# Mutating a nanobody against the putative HNH nuclease YajD

Target, YajD from Oenococcus sicerae (possibly a single domain of the protein): MLNTQTDSRELHMCYEQGCHRLVPKGTDYCSLHAELHPQRQRDKYVDRHYNDQRKHTARIKFYHSKEWSTLRQAVLSRDNHLCQYCLARGDITVGNIVDHIVPALYDPLLAKDEHNLVTCCRLCHQHKTDWEYTYYFLDGHKTLNADAVEINDVSLLDKLINQTNLSAQN

Starting nanobody: QVQLQESGGGLVQAGGSLRLSCAASGTTISIYDVGWYRQAPGKERELVAGISTSGRAKYADSVKSRFTISRDNAKNTVYLQMNSLKPEDTAVYYCAAASGDDPFKYYWGQGTQVTVSS

The predicted pose of the binder on its target:
């Protein structure tokens, strides 16, 4: 972020071609033209990046909490430590990840609901994460897809996440 | 400092109606997803209706078509209209607010009792 403080009576013309507005030394563009230059784009990028880091930090904090540990243990026990996506297609695979069926970022009201949690293996979790990116979100995870219908059917999800990814992995 | 206050509960005969209100203070309710949850004695708390920041509503199957959630941003309040009430709807009803910035932190009201007599 550039320093825009004024510290003298020295003035110069705004650097925008054809602009005759005067600005203080240390400022490149007048208020009219400041929005058109890379500094504003950089500030927007910094603000967006900071907001993304805050969401990431909140998720890490929750996943290290006692509340999460209790939920995770309950779900793993309920599922007999088996990946529920693999099980839906008849495969017996040990799972050690507890996955939100509907992502918590998409629907926070389900974030702590045990019926929205399932045990999964690393491969299914990776495939599910990739699928969620295109189904529940737009613009590279920046925007929620408000039109997405929430899917809570594990068997349907197994077909969606694994048939698409199997054809693409080779 | 976010505070939610439920009101509108009470005793009603089966087939009757009640309107619950969830009034927010210390924040603007429109920046949150808001849910109505209920908990009957000996049962887990369950989500019965939710309304997103964009105004999209969703409902548990057990209350679909009988309950309506709505938001009045000017009054900073979320409502649950409950029609055709059944004795099985008897519970303490809670509202909660959650945001996408910290989806694991909920702000809860203290609850309001709804009792449906047969």
């Amino acid at each position: 972020m550039l320093n825009t403080q004024t510290d003298s009576r020295e003035l110069h013309m705004c650097y925008e071609q054809g602009c005759h507005r005067l600005v203080p030394k240390g400022t490149d563009y007048c208020s009219l033209h400041a929005e058109l230059h890379p500094q504003r784009q950089r500030d927007k990028y910094v603000d967006r990046h900071y907001n993304d880091q805050r969401k990431h930090t909140a998720r890490i904090k929750f996943y290290h909490s006692k509340e999460w540990s209790t939920l995770r243990q309950a779900v793993l026990s309920r599922d007999n430590h088996l990946c529920q996506y693999c099980l839906a297609r008849g495969d017996i695979t040990v799972g050690n990840i507890v996955d939100h069926i509907v992502p918590a970022l998409y629907d926070p009201l389900l974030a702590k609901d045990e019926h929205n949690l399932v045990t999964c293996c690393r491969l299914c979790h990776q495939h599910k994460t990739d699928w969620e990116y295109t189904y529940y979100f737009l613009d590279g995870h920046k925007t929620l897809n408000a039109d997405a219908v929430e899917i809570n059917d594990v068997s349907l999800l197994d077909k969606l996440i694994n048939q698409t990814n199997l054809s693409a992995q080779n | 400092q976010v505070q939610l206050q439920e009101s509108g509960g009470g005793l009603v005969q089966a087939g009757g109606s009640l309107r619950l209100s969830c009034a927010a203070s210390g924040t603007t309710i429109s920046i949150y997803d808001v849910g109505w949850y209920r908990q009957a004695p000996g049962k887990e708390r369950e989500l019965v209706a939710g309304i997103s920041t964009s105004g999209r509503a969703k409902y548990a199957d057990s209350v679909k078509s009988r309950f309506t959630i709505s938001r009045d941003n000017a009054k900073n309040t979320v409502y649950l209209q409950m029609n055709s009430l059944k004795p099985e709807d008897t519970a303490v009803y809670y509202c909660a607010a959650a945001s996408g910035d910290d989806p694991f932190k909920y702000y809860w009201g203290q609850g309001t009792q709804v009792t449906v007599s047969s």

The site centers on target residues Ala104 to Lys112, a stretch of loop and helix. It is flanked by a helix bearing Ala58, Arg59 and Phe62 and by a loop running through Ala146 to Glu150. Numbering is sequential along each chain, with no antibody scheme applied.

All structures and binding outcomes here are computed predictions, and none has been measured. Each mutant is built on and compared with the reference, the best design up to that point. Mutations are always in the nanobody.

## Mutant 1: p.Ile51Val, p.Arg56Asn

With p.Ile51Val and p.Arg56Asn in CDR2, the modelled interface deteriorates sharply. In the reference, Ile51 only grazes target Leu109, while Arg56 lies against target Asp147 and hydrogen-bonds to the backbone of target Ala146. The mutant cannot be placed reliably, so neither shortened side chain can be singled out.

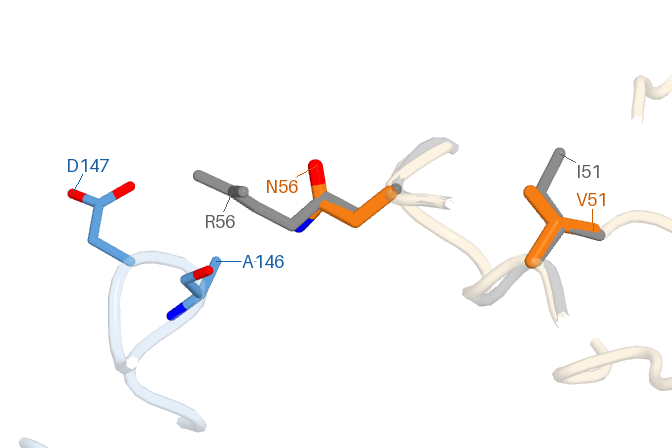
p.Arg56Asn and p.Ile51Val laid onto the reference pose near target Ala146 and Asp147, with old side chains gray, new ones orange and target residues blue. Only one of the repeated predictions is pictured each time, with dashes for its possible hydrogen bonds; the text follows the consensus of the predictions, so the two can differ.

## Mutant 2: p.Ile51Val, p.Lys58Phe, p.Tyr106Ala

Combining p.Ile51Val, p.Lys58Phe and p.Tyr106Ala is predicted to be very damaging, and no dependable binding mode emerges. Phenylalanine cannot replace the salt bridges from Lys58 in CDR2 to target Asp107 and Glu150. Alanine removes the CDR3 tyrosine that covers target Pro108 and Leu109 and hydrogen-bonds to their backbone. Either loss could matter, as could the change at 51.

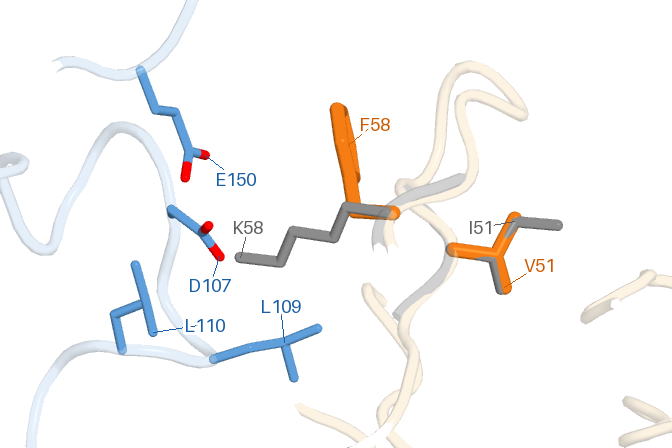
p.Lys58Phe and p.Ile51Val laid onto the reference pose, with target Asp107, Leu109, Leu110 and Glu150.

## Mutant 3: p.Ile51Gln, p.Arg56Gly, p.Tyr106Leu

Predicted affinity falls steeply with p.Ile51Gln, p.Arg56Gly and p.Tyr106Leu. The pose is again uncertain. Glycine leaves no side chain to reach the target's Ala146 loop, and leucine cannot donate the tyrosine's hydrogen bonds. Every mutant so far also alters Ile51, which hardly meets the target but may support the nanobody's own fold.

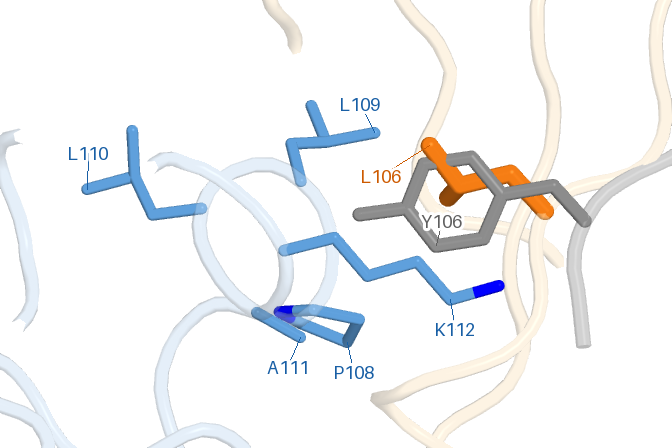
p.Tyr106Leu laid onto the reference pose beside target residues Pro108 to Lys112.

## Mutant 4: p.Asp33Ser, p.Ser99Thr

The pair p.Asp33Ser and p.Ser99Thr is predicted to be helpful. Asp33 in CDR1 rests against target Pro108 and Leu109 but puts its negative charge near target Asp107. Serine keeps the packing without the repulsion, which probably explains the gain, although the mutations are not separated. Position 99 in CDR3 only brushes target Pro108 before and after, and Arg56 loses its hydrogen bond to target Ala146. This mutant becomes the reference.

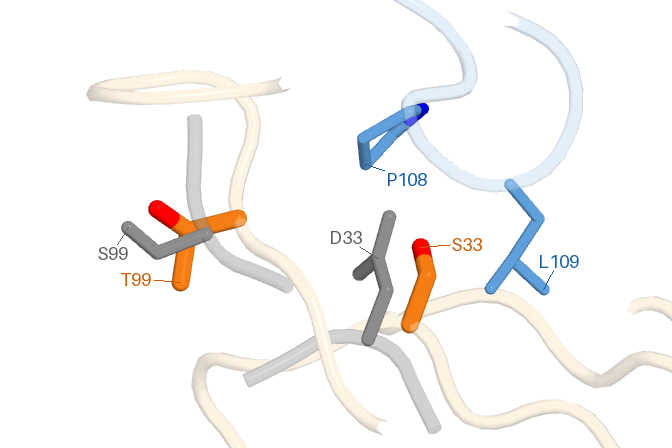
p.Asp33Ser and p.Ser99Thr with target Pro108 and Leu109.

## Mutant 5: p.Ser33Val, p.Thr99Ser

Predicted affinity is much lower with p.Ser33Val and the reversion p.Thr99Ser. Valine meets target Pro108 and Leu109 just as serine does, and position 99 stays peripheral, so the contacts do not explain the drop. A branched, nonpolar side chain may fit poorly at 33, or Thr99 may help shape CDR3.

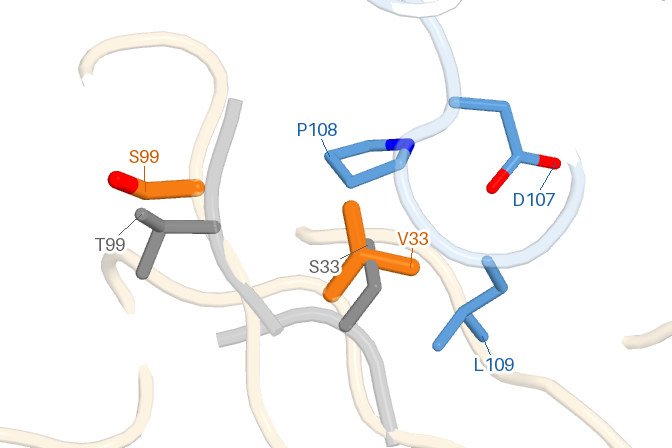
p.Ser33Val and p.Thr99Ser with target Asp107, Pro108 and Leu109.

## Mutant 6: p.Phe104Ser

On its own, p.Phe104Ser is predicted to be severely harmful, leaving no trustworthy pose. Phe104 in CDR3 nestles among target Arg59, Phe62, Tyr63, His100, Ala104, Ala111 and Lys112, and its backbone hydrogen-bonds to that lysine. A small, polar serine cannot fill such a pocket, which suggests that the ring anchors the loop.

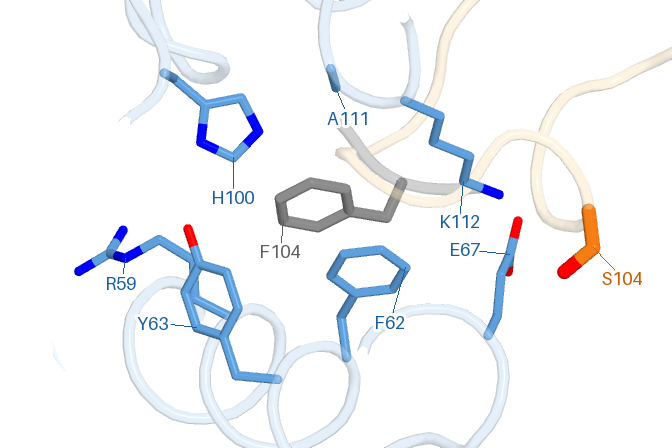
p.Phe104Ser laid onto the reference pose, among target residues including Arg59, Phe62, Tyr63 and His100.

## Mutant 7: p.Asp101His, p.Tyr106Phe

Together, p.Asp101His and p.Tyr106Phe are predicted to be tolerated, with no clear gain. His101 in CDR3 still touches target Lys55 but lacks the aspartate's salt bridge. Phe106 retains contact with target Leu109, while the packing against target Pro108 and the hydroxyl's hydrogen bonds disappear. Arg56 regains its bond to target Ala146, perhaps compensating. Neither the salt bridge nor the hydroxyl appears essential here, and the reference is unchanged.

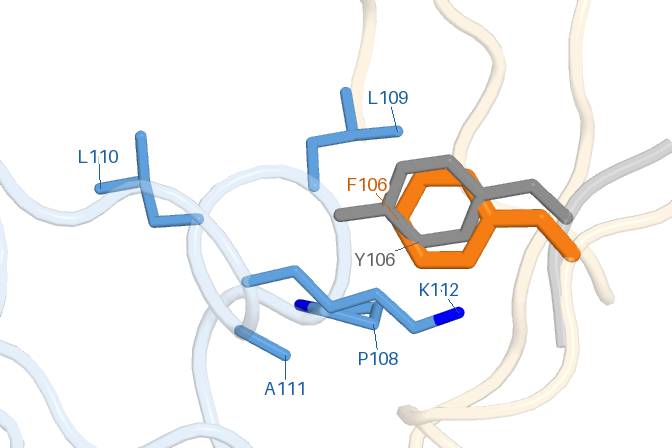
p.Tyr106Phe beside target residues Pro108 to Lys112.

## Mutant 8: p.Ser33Thr, p.Lys58Arg, p.Asp101Ala

The modelled interface deteriorates markedly under p.Ser33Thr, p.Lys58Arg and p.Asp101Ala. Thr33 keeps serine's contacts, and Arg58 preserves the salt bridges to target Asp107 and Glu150 while also reaching target Leu110. Ala101 gives up the salt bridge to target Lys55.

Elsewhere, Ser54 gains contact with target Ala146, but Phe104 loses its backbone bond to target Lys112 and Tyr106 loosens from target Pro108 and Leu109. CDR3 seems to sit less well. Threonine is branched like the valine of mutant 5, making position 33 a suspect, though an unproven one.

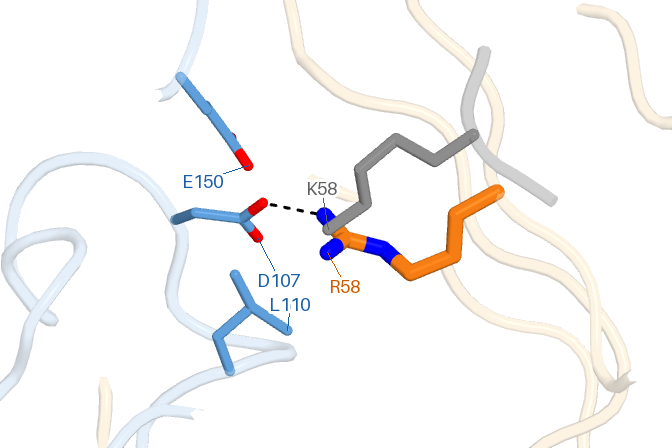
p.Lys58Arg with target Asp107, Leu110 and Glu150.

## Mutant 9: p.Gly35Lys, p.Ile51Asp

Introducing p.Gly35Lys and p.Ile51Asp makes predicted affinity fall a long way, and the model finds no convincing placement. Gly35 in CDR1 and Ile51 both make only glancing contact with target Leu109. Charges are poor partners for a leucine, and they may also disturb the nanobody's core.

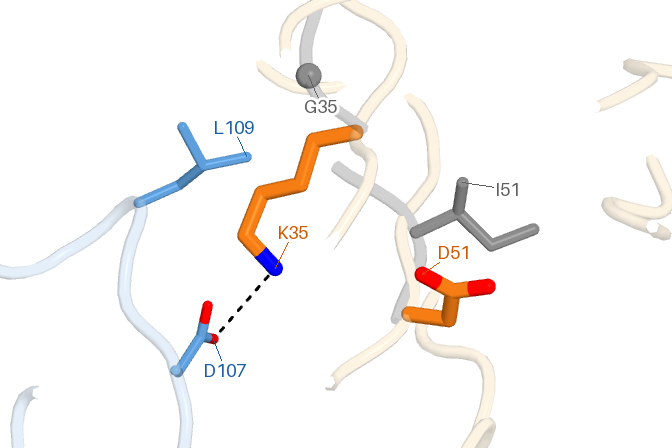
p.Gly35Lys and p.Ile51Asp with target Asp107 and Leu109.

## Mutant 10: p.Phe104Leu

The single mutation p.Phe104Leu gives a far lower predicted affinity. Leucine touches target Lys61 and Phe62, abandoning the rest of the pocket and the backbone bond to target Lys112. Its neighbor Pro103 comes away from target Ala104, Leu105 and Pro108, while Asp102 picks up target Ala58. Hydrophobicity alone appears insufficient, and the pocket probably needs the size and flat shape of the ring.

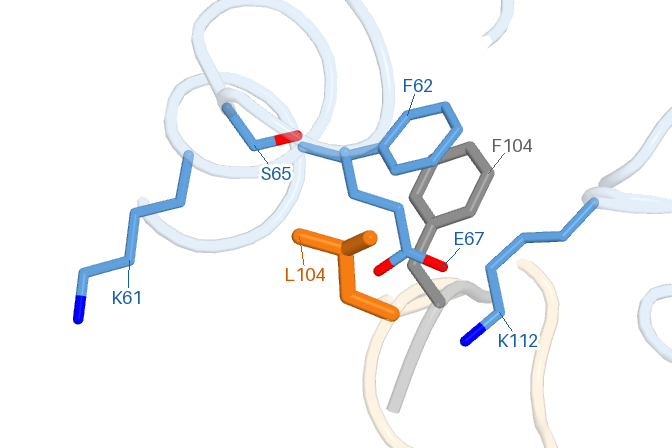
p.Phe104Leu with the reference laid onto the new pose, near target residues including Lys61, Phe62 and Lys112.

## Mutant 11: p.Thr99Glu

p.Thr99Glu is predicted to be harmful. Like threonine, glutamate scarcely reaches target Pro108, so the effect looks indirect. Phe104 loses contact with target Tyr63 and His100, and Tyr106 with target Pro108, although framework Leu47 gains target Leu109. The long, charged side chain may shift CDR3 enough to loosen its anchor.

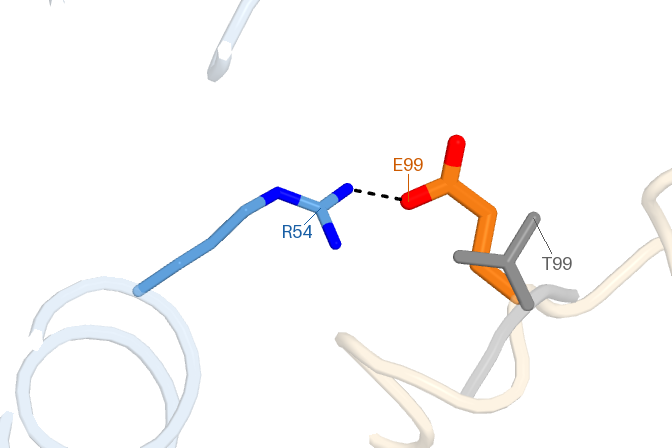
p.Thr99Glu with the reference laid onto the new pose, showing target Arg54.

## Mutant 12: p.Gly100Asn

With p.Gly100Asn, the modelled interface improves greatly. Glycine at this CDR3 position only skims target Leu105 and Pro108. Asparagine settles against the proline and hydrogen-bonds to the backbone of target Leu105 and Tyr106, so its amide apparently satisfies polar groups that glycine leaves unused. Pro103 also gains target Arg59, and Arg56 recovers its bond to target Ala146. The mutation is carried into the new reference.

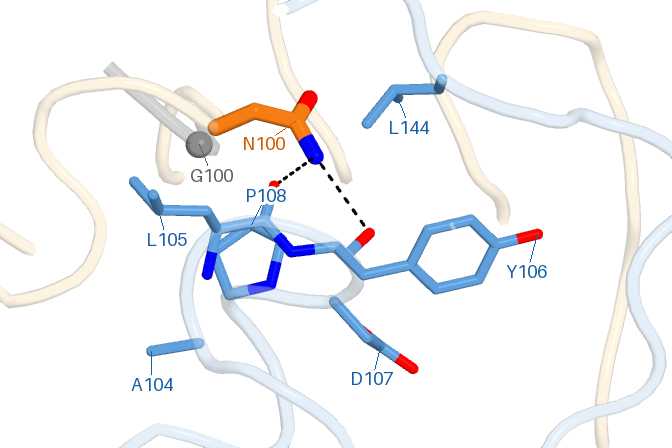
p.Gly100Asn with target residues Ala104 to Pro108 and Leu144.

## Mutant 13: p.Ser52Lys, p.Ala96Ile, p.Tyr106Gln

Predicted affinity rises with p.Ser52Lys, p.Ala96Ile and p.Tyr106Gln. Ser52 in CDR2 has no consistent partner, whereas lysine forms salt bridges with target Asp107 and Glu150, lies along target Tyr106 and hydrogen-bonds to its backbone. Ile96 in CDR3 turns alanine's marginal contact with target Leu109 into hydrophobic packing. Gln106 keeps the hydrogen bond to the backbone of target Pro108, drops the one to Leu109 and leans on target Lys112 instead of the proline.

In addition, framework Tyr37 bonds to target Asp113, Leu47 meets target Leu110, and Arg56 bonds to the backbone of target Asp147. The new charge pairing and packing are plausible sources of the gain, but credit cannot be divided. All three mutations enter the reference.

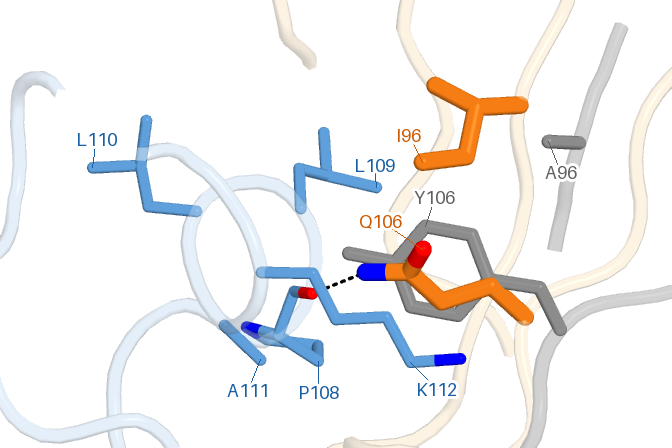
p.Tyr106Gln and p.Ala96Ile with target residues Pro108 to Lys112.

## Mutant 14: p.Ser33Arg, p.Asn100Asp

The combination of p.Ser33Arg and p.Asn100Asp is predicted to be highly damaging. Arg33 keeps serine's packing and adds a hydrogen bond to the backbone of target Tyr106, but Lys52 loses its hold on that residue and on target Asp107, as if displaced. Asp100 loses the backbone bonds to target Leu105 and Tyr106 and the close fit against target Pro108 and Leu144. This is consistent with a need for the amide, since a carboxylate cannot donate hydrogen bonds, though either mutation may contribute.

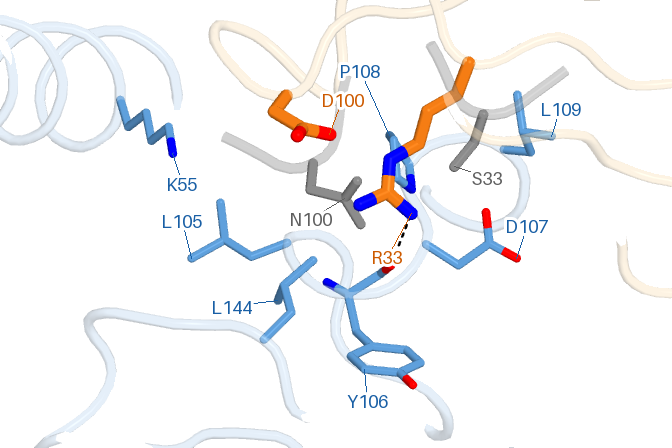
p.Ser33Arg and p.Asn100Asp with target Lys55, Leu105 to Leu109, and Leu144.

## Mutant 15: p.Arg56Leu, p.Ile96Ser

Predicted affinity is lower with p.Arg56Leu and p.Ile96Ser. Arg56 hydrogen-bonds to the backbone of target Ala146, Asp147 and Ala148, whereas leucine merely brushes Ala146. Ser96 gives up isoleucine's snug contact with target Leu109. Tyr37 also loses target Asp113, Leu47 loses target Leu110, and Lys52 loses its bond to target Tyr106. This mutant alone cannot show which mutation is responsible.

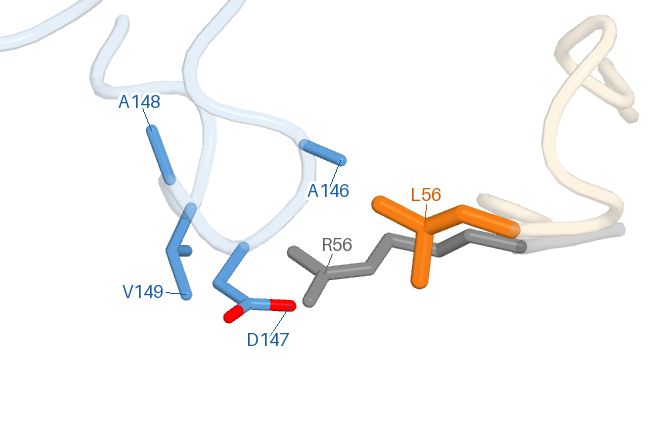
p.Arg56Leu beside target residues Ala146 to Val149.

## Mutant 16: p.Ala98Tyr, p.Pro103Trp, p.Phe104Asp

The modelled interface deteriorates drastically with p.Ala98Tyr, p.Pro103Trp and p.Phe104Asp, and no credible pose remains. In the reference, Ala98 sits against target Pro108, and Pro103 fits among target Arg59, Ala104, Leu105 and Pro108. Large aromatics may crowd both spots. Given mutants 6 and 10, replacing the Phe104 ring with a charge could be enough by itself.

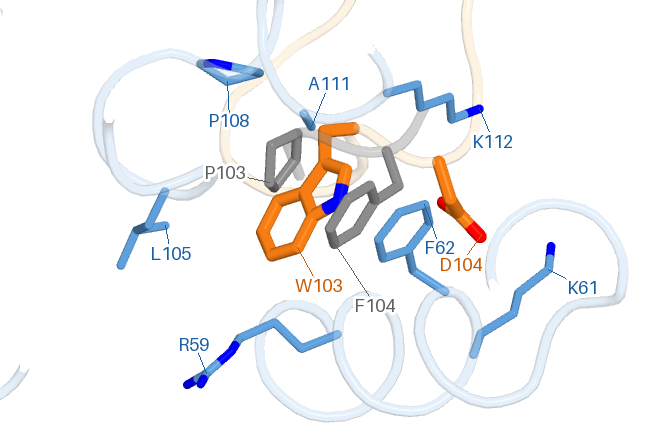
p.Pro103Trp and p.Phe104Asp among target residues including Arg59, Phe62, Leu105 and Pro108.

## Mutant 17: p.Arg56Leu

Alone, p.Arg56Leu is predicted to be harmless, performing about as well as the reference, which is retained. Leucine only grazes target Ala146 and Ala148, the arginine's hydrogen bonds vanish, and Lys52 again loses its bond to target Tyr106. Those bonds seem to add little. The decline in mutant 15 therefore points to p.Ile96Ser and the lost packing against target Leu109.

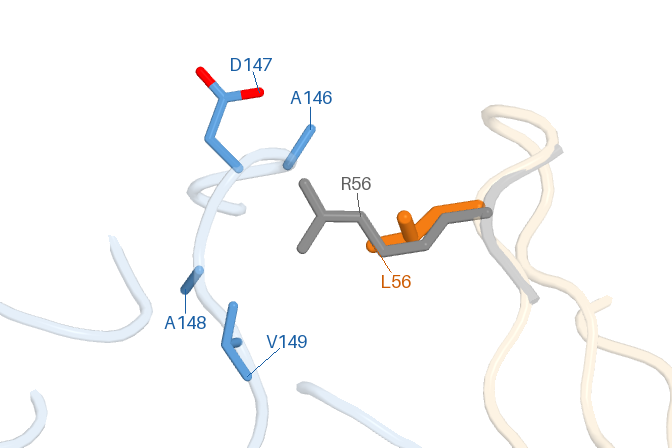
p.Arg56Leu with the target's Ala146, Asp147, Ala148 and Val149.

## Mutant 18: p.Thr99Ile

With p.Thr99Ile, predicted affinity is essentially unchanged. Both residues have only a fleeting contact with target Pro108. Isoleucine shares threonine's branched shape without its hydroxyl, so that hydroxyl seems dispensable. The reference keeps Thr99.

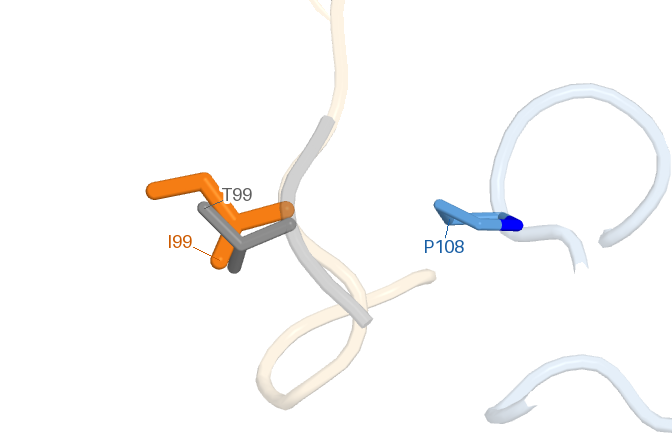
p.Thr99Ile next to target Pro108.

## The best design

Mutant 13 is the best overall, carrying p.Asp33Ser, p.Ser52Lys, p.Ala96Ile, p.Ser99Thr, p.Gly100Asn and p.Tyr106Gln. Its predicted affinity is much higher than that of the starting nanobody, and its interface is modelled with confidence.

Final sequence: QVQLQESGGGLVQAGGSLRLSCAASGTTISIYSVGWYRQAPGKERELVAGIKTSGRAKYADSVKSRFTISRDNAKNTVYLQMNSLKPEDTAVYYCIAATNDDPFKQYWGQGTQVTVSS

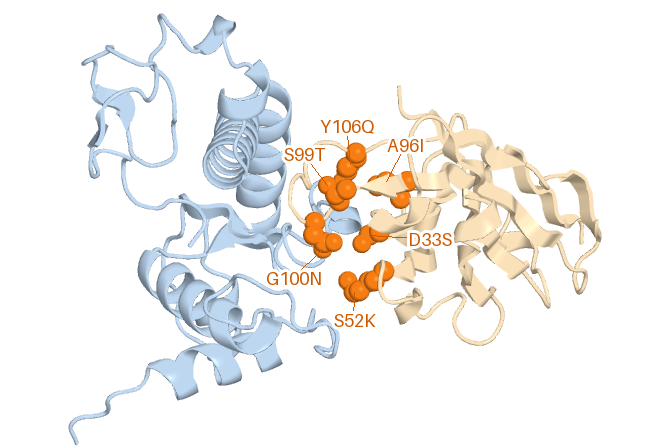
The whole final complex, with the target pale blue, the nanobody pale orange and side chains that differ from the start as orange spheres.

## What this target wants from a binder

The predictions most clearly favor two CDR3 residues. Phe104 fills the pocket around target Phe62, Tyr63 and His100, where neither serine nor leucine substitutes. Asn100 offers a neutral amide to the backbone of target Leu105 and Tyr106.

Around target Pro108 and Leu109, they favor hydrophobic packing from Ile96 and a small, uncharged serine at 33, with the compact Ala98 and Pro103 retained. Opposite the acidic target Asp107 and Glu150, they favor lysines at 52 and 58. Much of this evidence comes from combined mutations and is less certain.

There is more freedom at nanobody position 56, which accepts leucine, and at 99, which accepts isoleucine. His101 and either phenylalanine or glutamine at 106 are also accommodated in the combinations tried.

The predictions argue against losing the Phe104 ring and against acidic residues at 99 and probably at 33 and 100. Valine, threonine or arginine at 33 and every replacement of Ile51 occur only in mutants with much lower predicted affinity, so they are best avoided, although none is tested alone.